# Side-chain swaps in a minibinder against a response regulator receiver protein

The binder covered a surface of helices, loops and a short stretch of strand on a response regulator receiver protein from Desulfovibrionaceae, where exposed hydrophobic side chains lay among charged ones.

Target sequence: MSNKEISEMKLLVAEDSRPVMLVLKTYIKQLGIEPEYAESGTVAFDKLSSNKFDLAFMDVHMPEMDGREVVSRVREDGTTIPIIAMTTGDDPELLVSCLDAGYNSFLLKPIQKDELTQIIIKFHKKMN

Starting minibinder, 63 residues: MSNVLARRVRNRSPAEKRRILKRYLDDMPETFRRVMVARGVIPALAEYLGVDADDLRRLAGVD

Predicted complex (target, then binder):
């Protein structure tokens, strides 16, 4: 069994809104995690393709490369880590298309600290 | 293109599908599962996966 500490998790946060990203970084750092950041889908794709992560949080709507396109491409390349969508949840067809692209779970925007923390803890437990 | 959830439930018995789908739904926050029920996501997902919508709604476990 892995005994990886939660603070040792390698997280990617893909979010193009700077205020939202700063809030997420603050919440995640309270768990002792220093996340990597991607401000666009293109950067998120590049990072997921070249680095190892344990968990990713990825906005669905990003300029240039949509989060669904990023996820579907990395799944085709063999990436299996959990990828959590960040979305407003307004459109059932969008949510189905996210699952089809390969997202594993969802957080509703605006992101609440307790929900973010619990999903990190949950996926950390699944690693061990 | 990989359709992770659809691939996992394809050609499974109803009991196996329920176990796989319950794990997926349990990985989602309760607040999001409530949105899925309230916004009609459950019927759309059930149609996409070829499963019974009432069964999927019960698996979401928000009542």
């Amino acid at each position: 069994m892995s005994n990886k500490e939660i603070s040792e998790m390698k997280l990617l946060v893909a979010e193009d809104s700077r205020p939202v990203m700063l809030v997420l970084k603050t919440y995640i750092k309270q768990l002792g995690i220093e996340p990597e950041y991607a401000e666009s889908g293109t950067v998120a794709f590049d990072k997921l393709s070249s680095n190892k992560f344990d968990l990713a949080f990825m906005d669905v709507h990003m300029p240039e490369m949509d989060g669904r396109e990023v996820v579907s491409r990395v799944r085709e390349d063999g990436t299996t880590i959990p990828i959590i969508a960040m979305t407003t949840g307004d459109d059932p067809e969008l949510l189905v298309s996210c699952l089809d692209a390969g997202y594993n779970s969802f957080l509703l925007k605006p992101i609440q600290k307790d929900e973010l923390t619990q999903i990190i803890i949950k996926f950390h437990k699944k690693m061990n | 293109m990989s359709n992770v959830l659809a691939r996992r439930v394809r050609n499974r018995s109803p009991a196996e599908k329920r176990r796989i789908l319950k794990r997926y739904l349990d990985d989602m926050p309760e607040t999001f599962r409530r949105v899925m029920v309230a916004r009609g996501v459950i019927p759309a997902l059930a149609e996409y996966l070829g499963v019974d919508a009432d069964d999927l709604r019960r698996l979401a476990g928000v009542d």

All structures and binding outcomes here came from computation, not experiment.

Initially, binder Met28, Phe32, Val35, Val41 and Leu45 covered a patch around target Pro92, Leu95, Leu99, Phe106 and Leu108. Binder Asp27, Arg39 and Tyr48 made polar contacts with target Lys126, Asp90 and Asp100, respectively. Each step applied one or more swaps to the best binder so far, called the parent.

1. S2H, N3D and A44L raised predicted affinity and were kept. Ser2 had touched target Arg75, whereas His2 met target Arg68, Ser72 and Ala101 and hydrogen-bonded to Glu69. The His2 and Asp3 backbones bonded to target Asp100, despite Asp3's like charge, and Leu44 reached target Pro92 and Glu93. No swap could be credited alone.

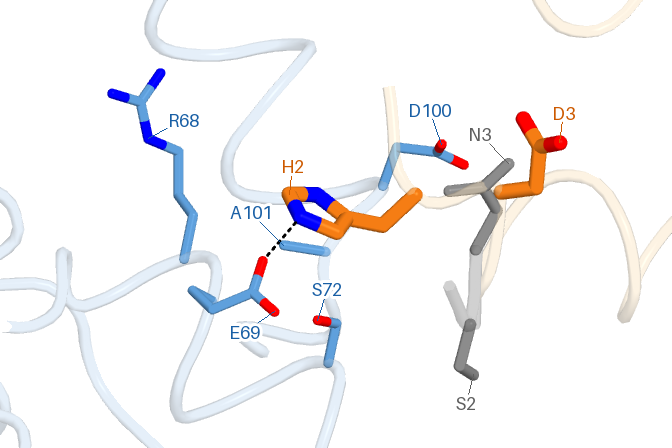
S2H and N3D near target Glu69, Ser72 and Asp100, with old side chains gray, new ones orange and target residues blue. Only one of the repeated predictions is pictured each time, with dashes for its possible hydrogen bonds; only those that persist from model to model count as bonds in the text.

2. With F32H, computed binding went down sharply, and the parent stayed. Phe32 had rested against target Leu95, Phe106 and Leu108; the variant could not be placed reliably. A polar imidazole probably suited this hydrophobic patch poorly.

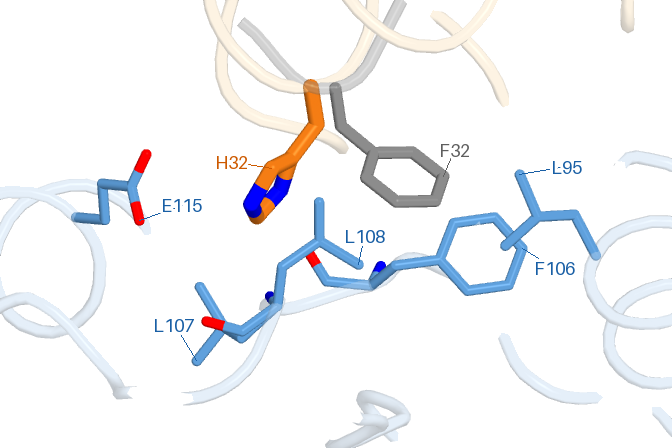
F32H beside target Leu95, Phe106 and Leu108.

3. F32L gave much lower predicted affinity and was discarded. Leucine preserved hydrophobicity, yet no dependable binding arrangement emerged, suggesting that the patch at target Phe106 and Leu108 was also sensitive to shape.

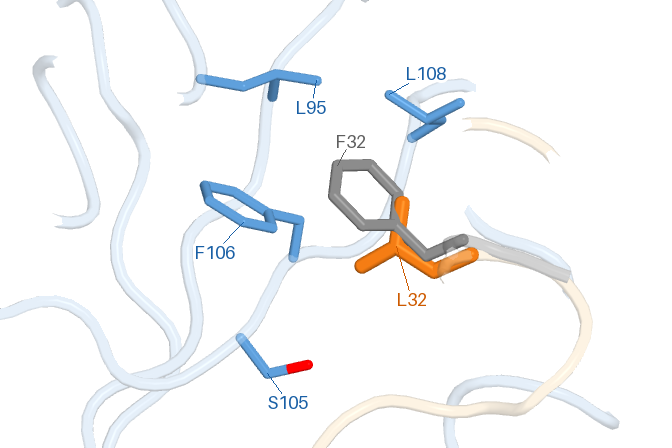
F32L beside target Leu95, Phe106 and Leu108.

4. After D26N and V35A, computed binding went down, and both were dropped. In the parent, the Asp26 backbone bonded to target Lys122, and Val35 grazed target Asp90 and Leu108. The variant's placement was uncertain, leaving the cause unresolved.

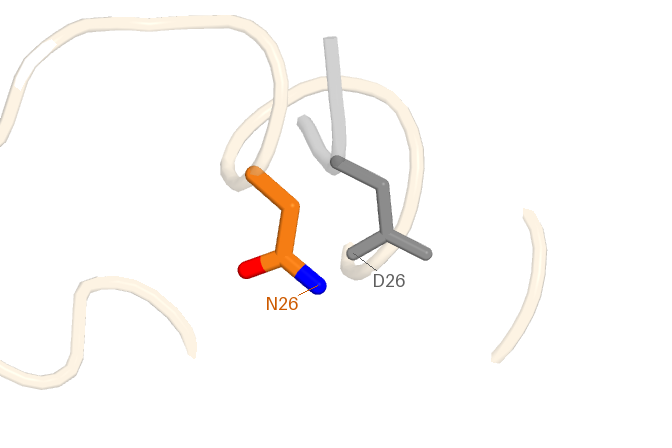
D26N, with no target residue close enough to draw.

5. K17Q, V35H and Y48K produced a new parent with higher predicted affinity. Unlike the marginal valine, His35 lay against target Gly89 and Leu108 and hydrogen-bonded to the Gly89 backbone. Lys48 replaced tyrosine's hydrogen bond to target Asp100 with a salt bridge and touched target Val96. Either may have helped; position 17 made no lasting contact before or after.

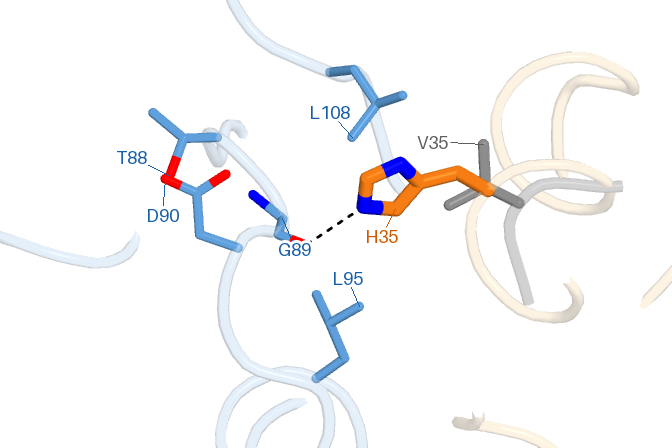
V35H near target Gly89, Asp90 and Leu108.

6. Y24L, D27P and V41K sent computed binding far down and were rejected. Leu24 lost tyrosine's contact with target Leu99. Pro27 kept a backbone bond to target Ser105 but lost target Phe123 and the Lys126 salt bridge. Lys41 added contact with target Asp90, though it put a charge near the hydrophobic patch.

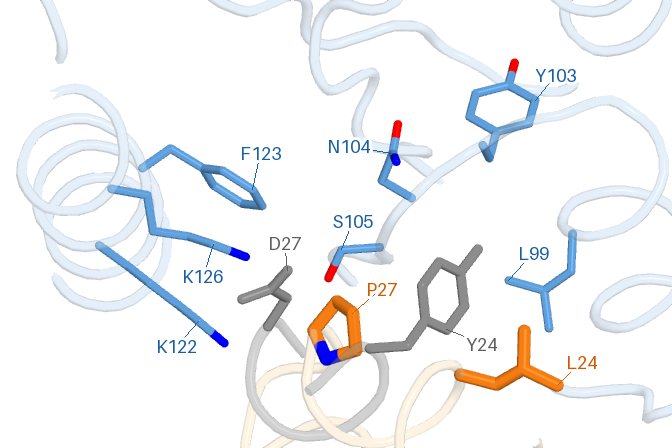
D27P and Y24L near target Leu99, Ser105, Phe123 and Lys126.

7. D27M alone lowered predicted affinity, so aspartate stayed. Methionine retained the contacts with target Ser105 and Phe123 but could not form the salt bridge to target Lys126, which suggested that the charge pair mattered.

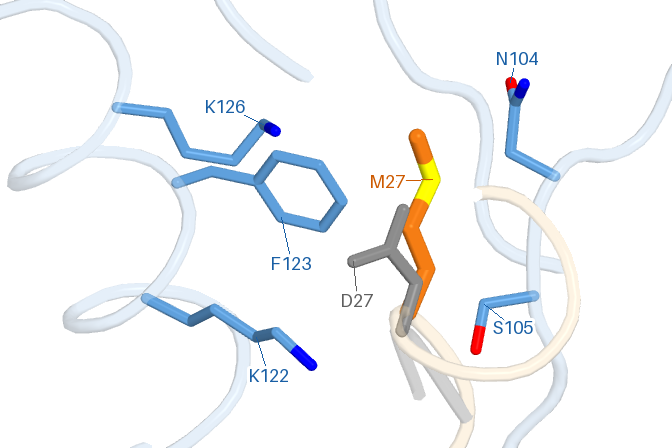
D27M beside target Ser105, Phe123 and Lys126.

8. With H2M and L44G, computed binding fell, and neither was kept. His2 had leaned on target Arg75 in this parent, while Met2 only brushed target Asp100. Gly44 gave up leucine's contact with target Pro92 and may also have loosened its helix.

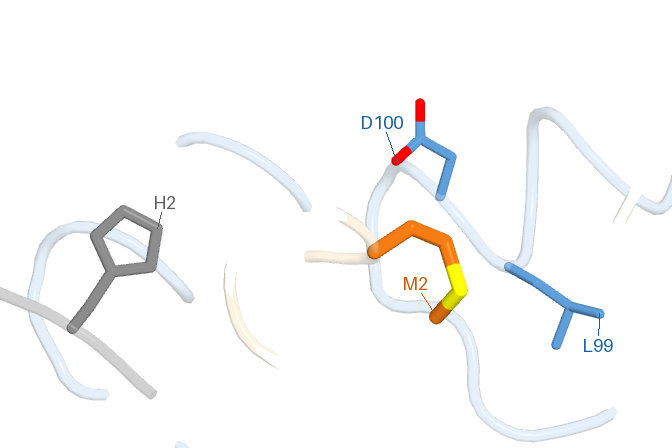
H2M near target Leu99 and Asp100.

9. M28Y, L44R and L45I left predicted affinity much lower and were discarded. Met28 had contacted target Ser105 and Phe106, Leu44 target Pro92, and Leu45 target Val96 and Leu99. Disturbed hydrophobic packing was plausible, but the modelled complex was too uncertain to show it.

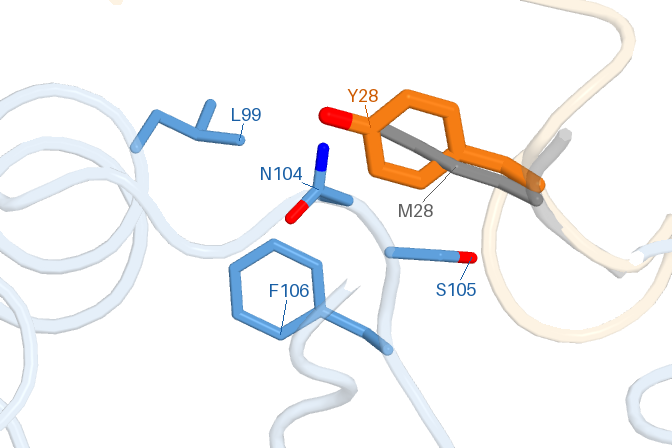
M28Y near target Leu99, Ser105 and Phe106.

10. Under D26T, M28E and L44I, computed binding dropped steeply, and the parent stood. No trustworthy placement was found. Glutamate may have been costly where Met28 had covered target Ser105 and Phe106, although its effect was not isolated.

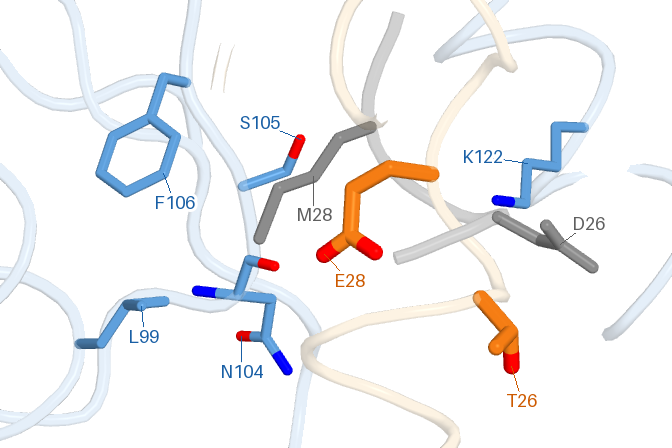
M28E and D26T near target Ser105, Phe106 and Lys122.

11. H35Y and L44Y gave lower predicted affinity and were set aside. Tyr35 kept the bond to target Gly89 and added target Leu95; Tyr44 extended from target Pro92 to Glu93 and Val96. These broader contacts did not explain the decline.

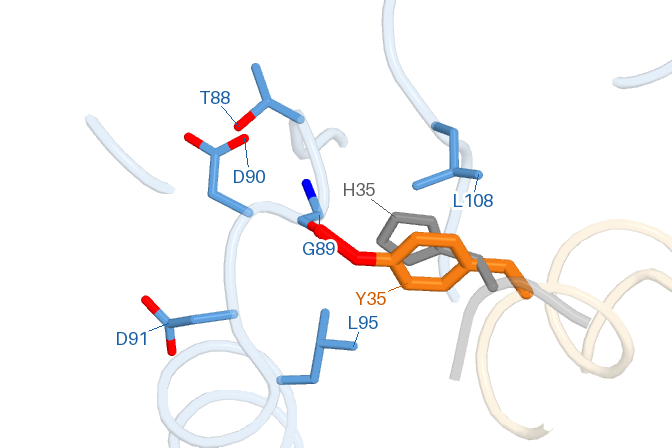
H35Y beside target Gly89, Leu95 and Leu108.

12. With R39Q, computed binding went up, and the swap was carried forward. Arginine had hydrogen-bonded to the backbone of target Asp90, whereas glutamine only skimmed that region. The benefit may have been indirect: binder Met1 gained contacts with target Ser72 and Glu76, and binder Asp3 a backbone-to-backbone bond with target Asp100.

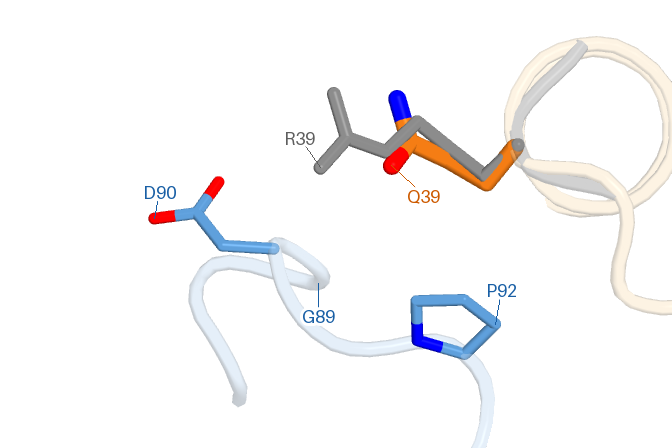
R39Q near target Gly89, Asp90 and Pro92.

13. D27S, F32S and L44F made predicted affinity far lower and were rejected. Ser27 lost the salt bridge to target Lys126. Ser32 bonded to target Ser105 but no longer covered target Leu95, Phe106 and Leu108. Phe44 kept leucine's partners, making the serines the likelier causes.

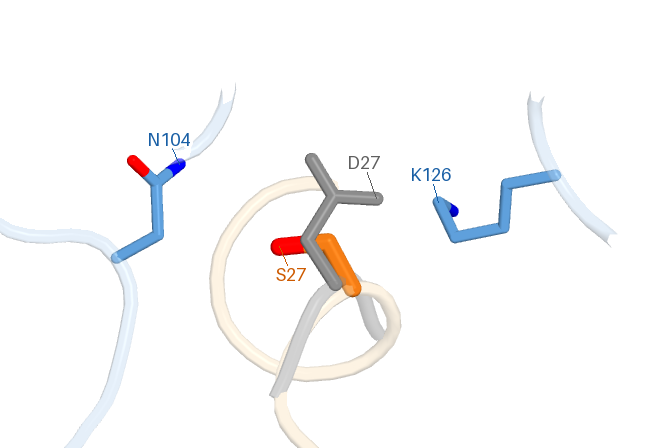
D27S near target Asn104 and Lys126.

14. V41M brought computed binding down, so valine remained. Methionine still touched target Pro92 but exchanged target Leu95 for Asp91, and contacts at the binder's N-terminus rearranged. A compact side chain probably fitted better here.

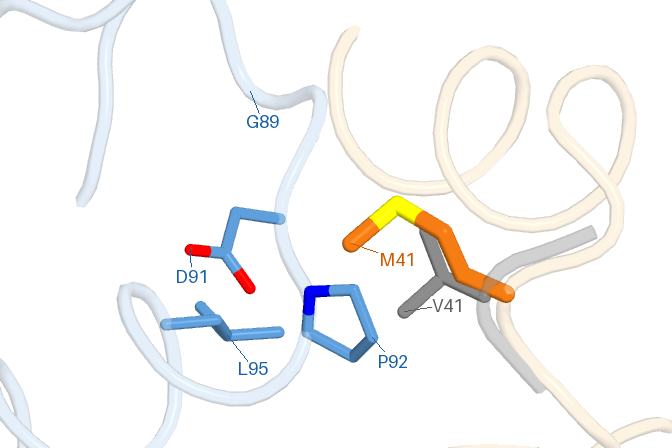
V41M beside target Asp91, Pro92 and Leu95.

15. For F32I with A60M, predicted affinity was higher, and both entered the parent. Ile32 held target Phe106 and Leu108 while releasing Leu95, and position 60 stayed off the interface. Binder His2 gained target Glu69 and Ser72 as binder Met1 lost contacts. Isoleucine's branching may have fitted where leucine's had not, but neither swap was tested alone.

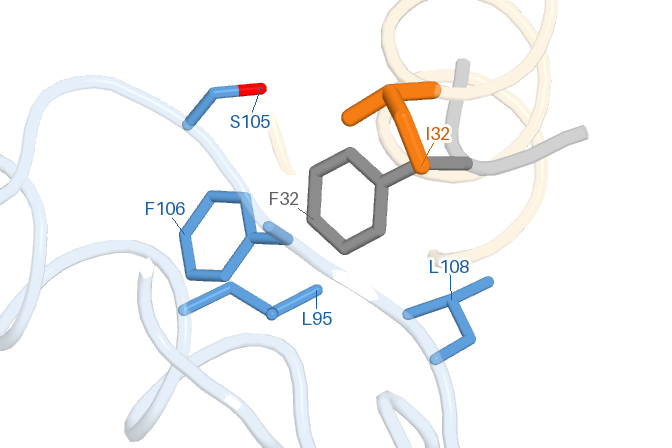
F32I beside target Leu95, Phe106 and Leu108.

16. V4N, H35M and L49Y drove computed binding far down and were dropped. Asn4 lost valine's packing against target Ser72, Arg75, Ala101 and Gly102, and Met35 lost the hydrogen bond to target Gly89. A new bond from Tyr49 to target Asp100 apparently did not compensate.

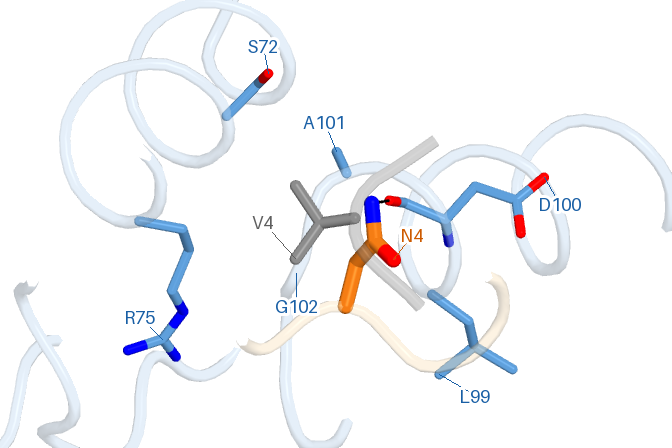
V4N near target Ser72, Arg75, Asp100 and Ala101.

17. With L5V, Q39I and K48T, predicted affinity was lower, and the parent was retained. Val5 kept its backbone bonds to target Asp100 but lost target Leu99. Ile39 traded target Leu95 for Pro92, and Thr48 lacked the salt bridge to target Asp100. Any of these could have contributed.

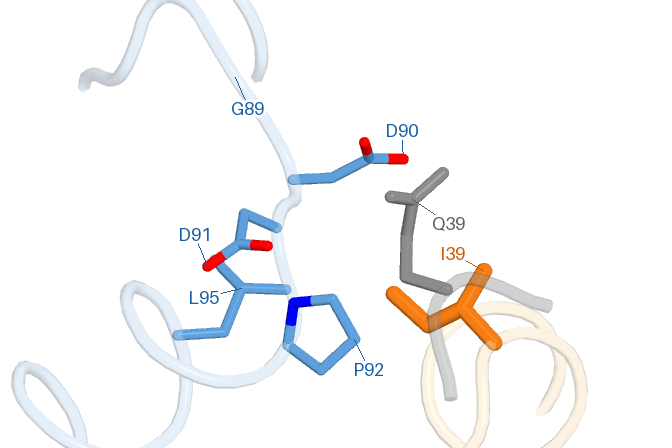
Q39I near target Asp90, Pro92 and Leu95.

18. Following A6M, K48L and L49F, computed binding went down greatly, and none was kept. Met6 lost alanine's backbone bond to target Asp100. Leu48 still touched target Val96 and Asp100 but offered no opposite charge, and Phe49 made no stable contact. Poorer polar pairing with that aspartate was a likely cause.

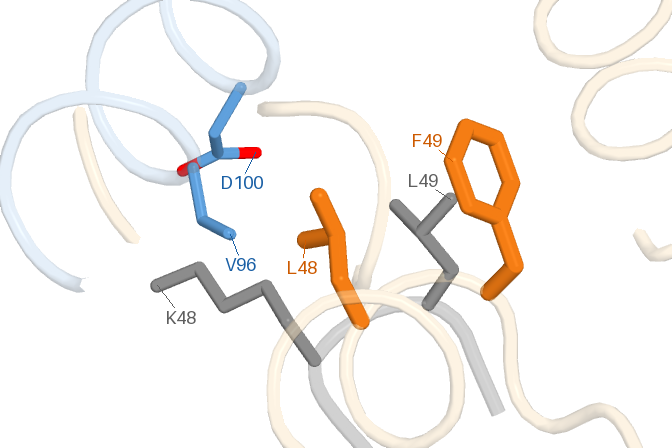
K48L and L49F near target Val96 and Asp100.

The best design came from step 15, with far higher predicted affinity than the start and a confidently modelled interface. It carried S2H, N3D, K17Q, F32I, V35H, R39Q, A44L, Y48K and A60M.

Final sequence: MHDVLARRVRNRSPAEQRRILKRYLDDMPETIRRHMVAQGVIPLLAEKLGVDADDLRRLMGVD

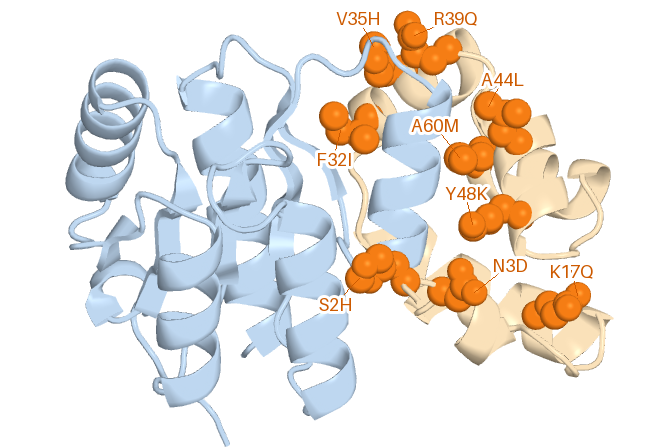
The final complex, with the target pale blue, the binder pale orange and side chains differing from the start as orange spheres.

Overall, the predictions favored a closely fitted hydrophobic center: binder Ile32 on target Phe106 and Leu108, binder Met28, Met36 and Leu45 around target Leu99, and compact Val41 with Leu44 over target Pro92. At the rim, they favored an acid at binder position 27 facing target Lys126, and designs with His35 bonding to the backbone of target Gly89 and Lys48 pairing with target Asp100. Glutamine was preferred to arginine at position 39. The backbone of binder residues 4 to 6 also engaged target Asp100, with Val4 and Leu5 providing nonpolar packing and His2 bonding to target Ser72.

The predictions disfavored histidine or leucine at binder position 32 and methionine at 27 or 41. Less certainly, because the swaps came in groups, they argued against replacing Val4, Met28, His35, Leu44 or Lys48, even with residues that touched more of the target.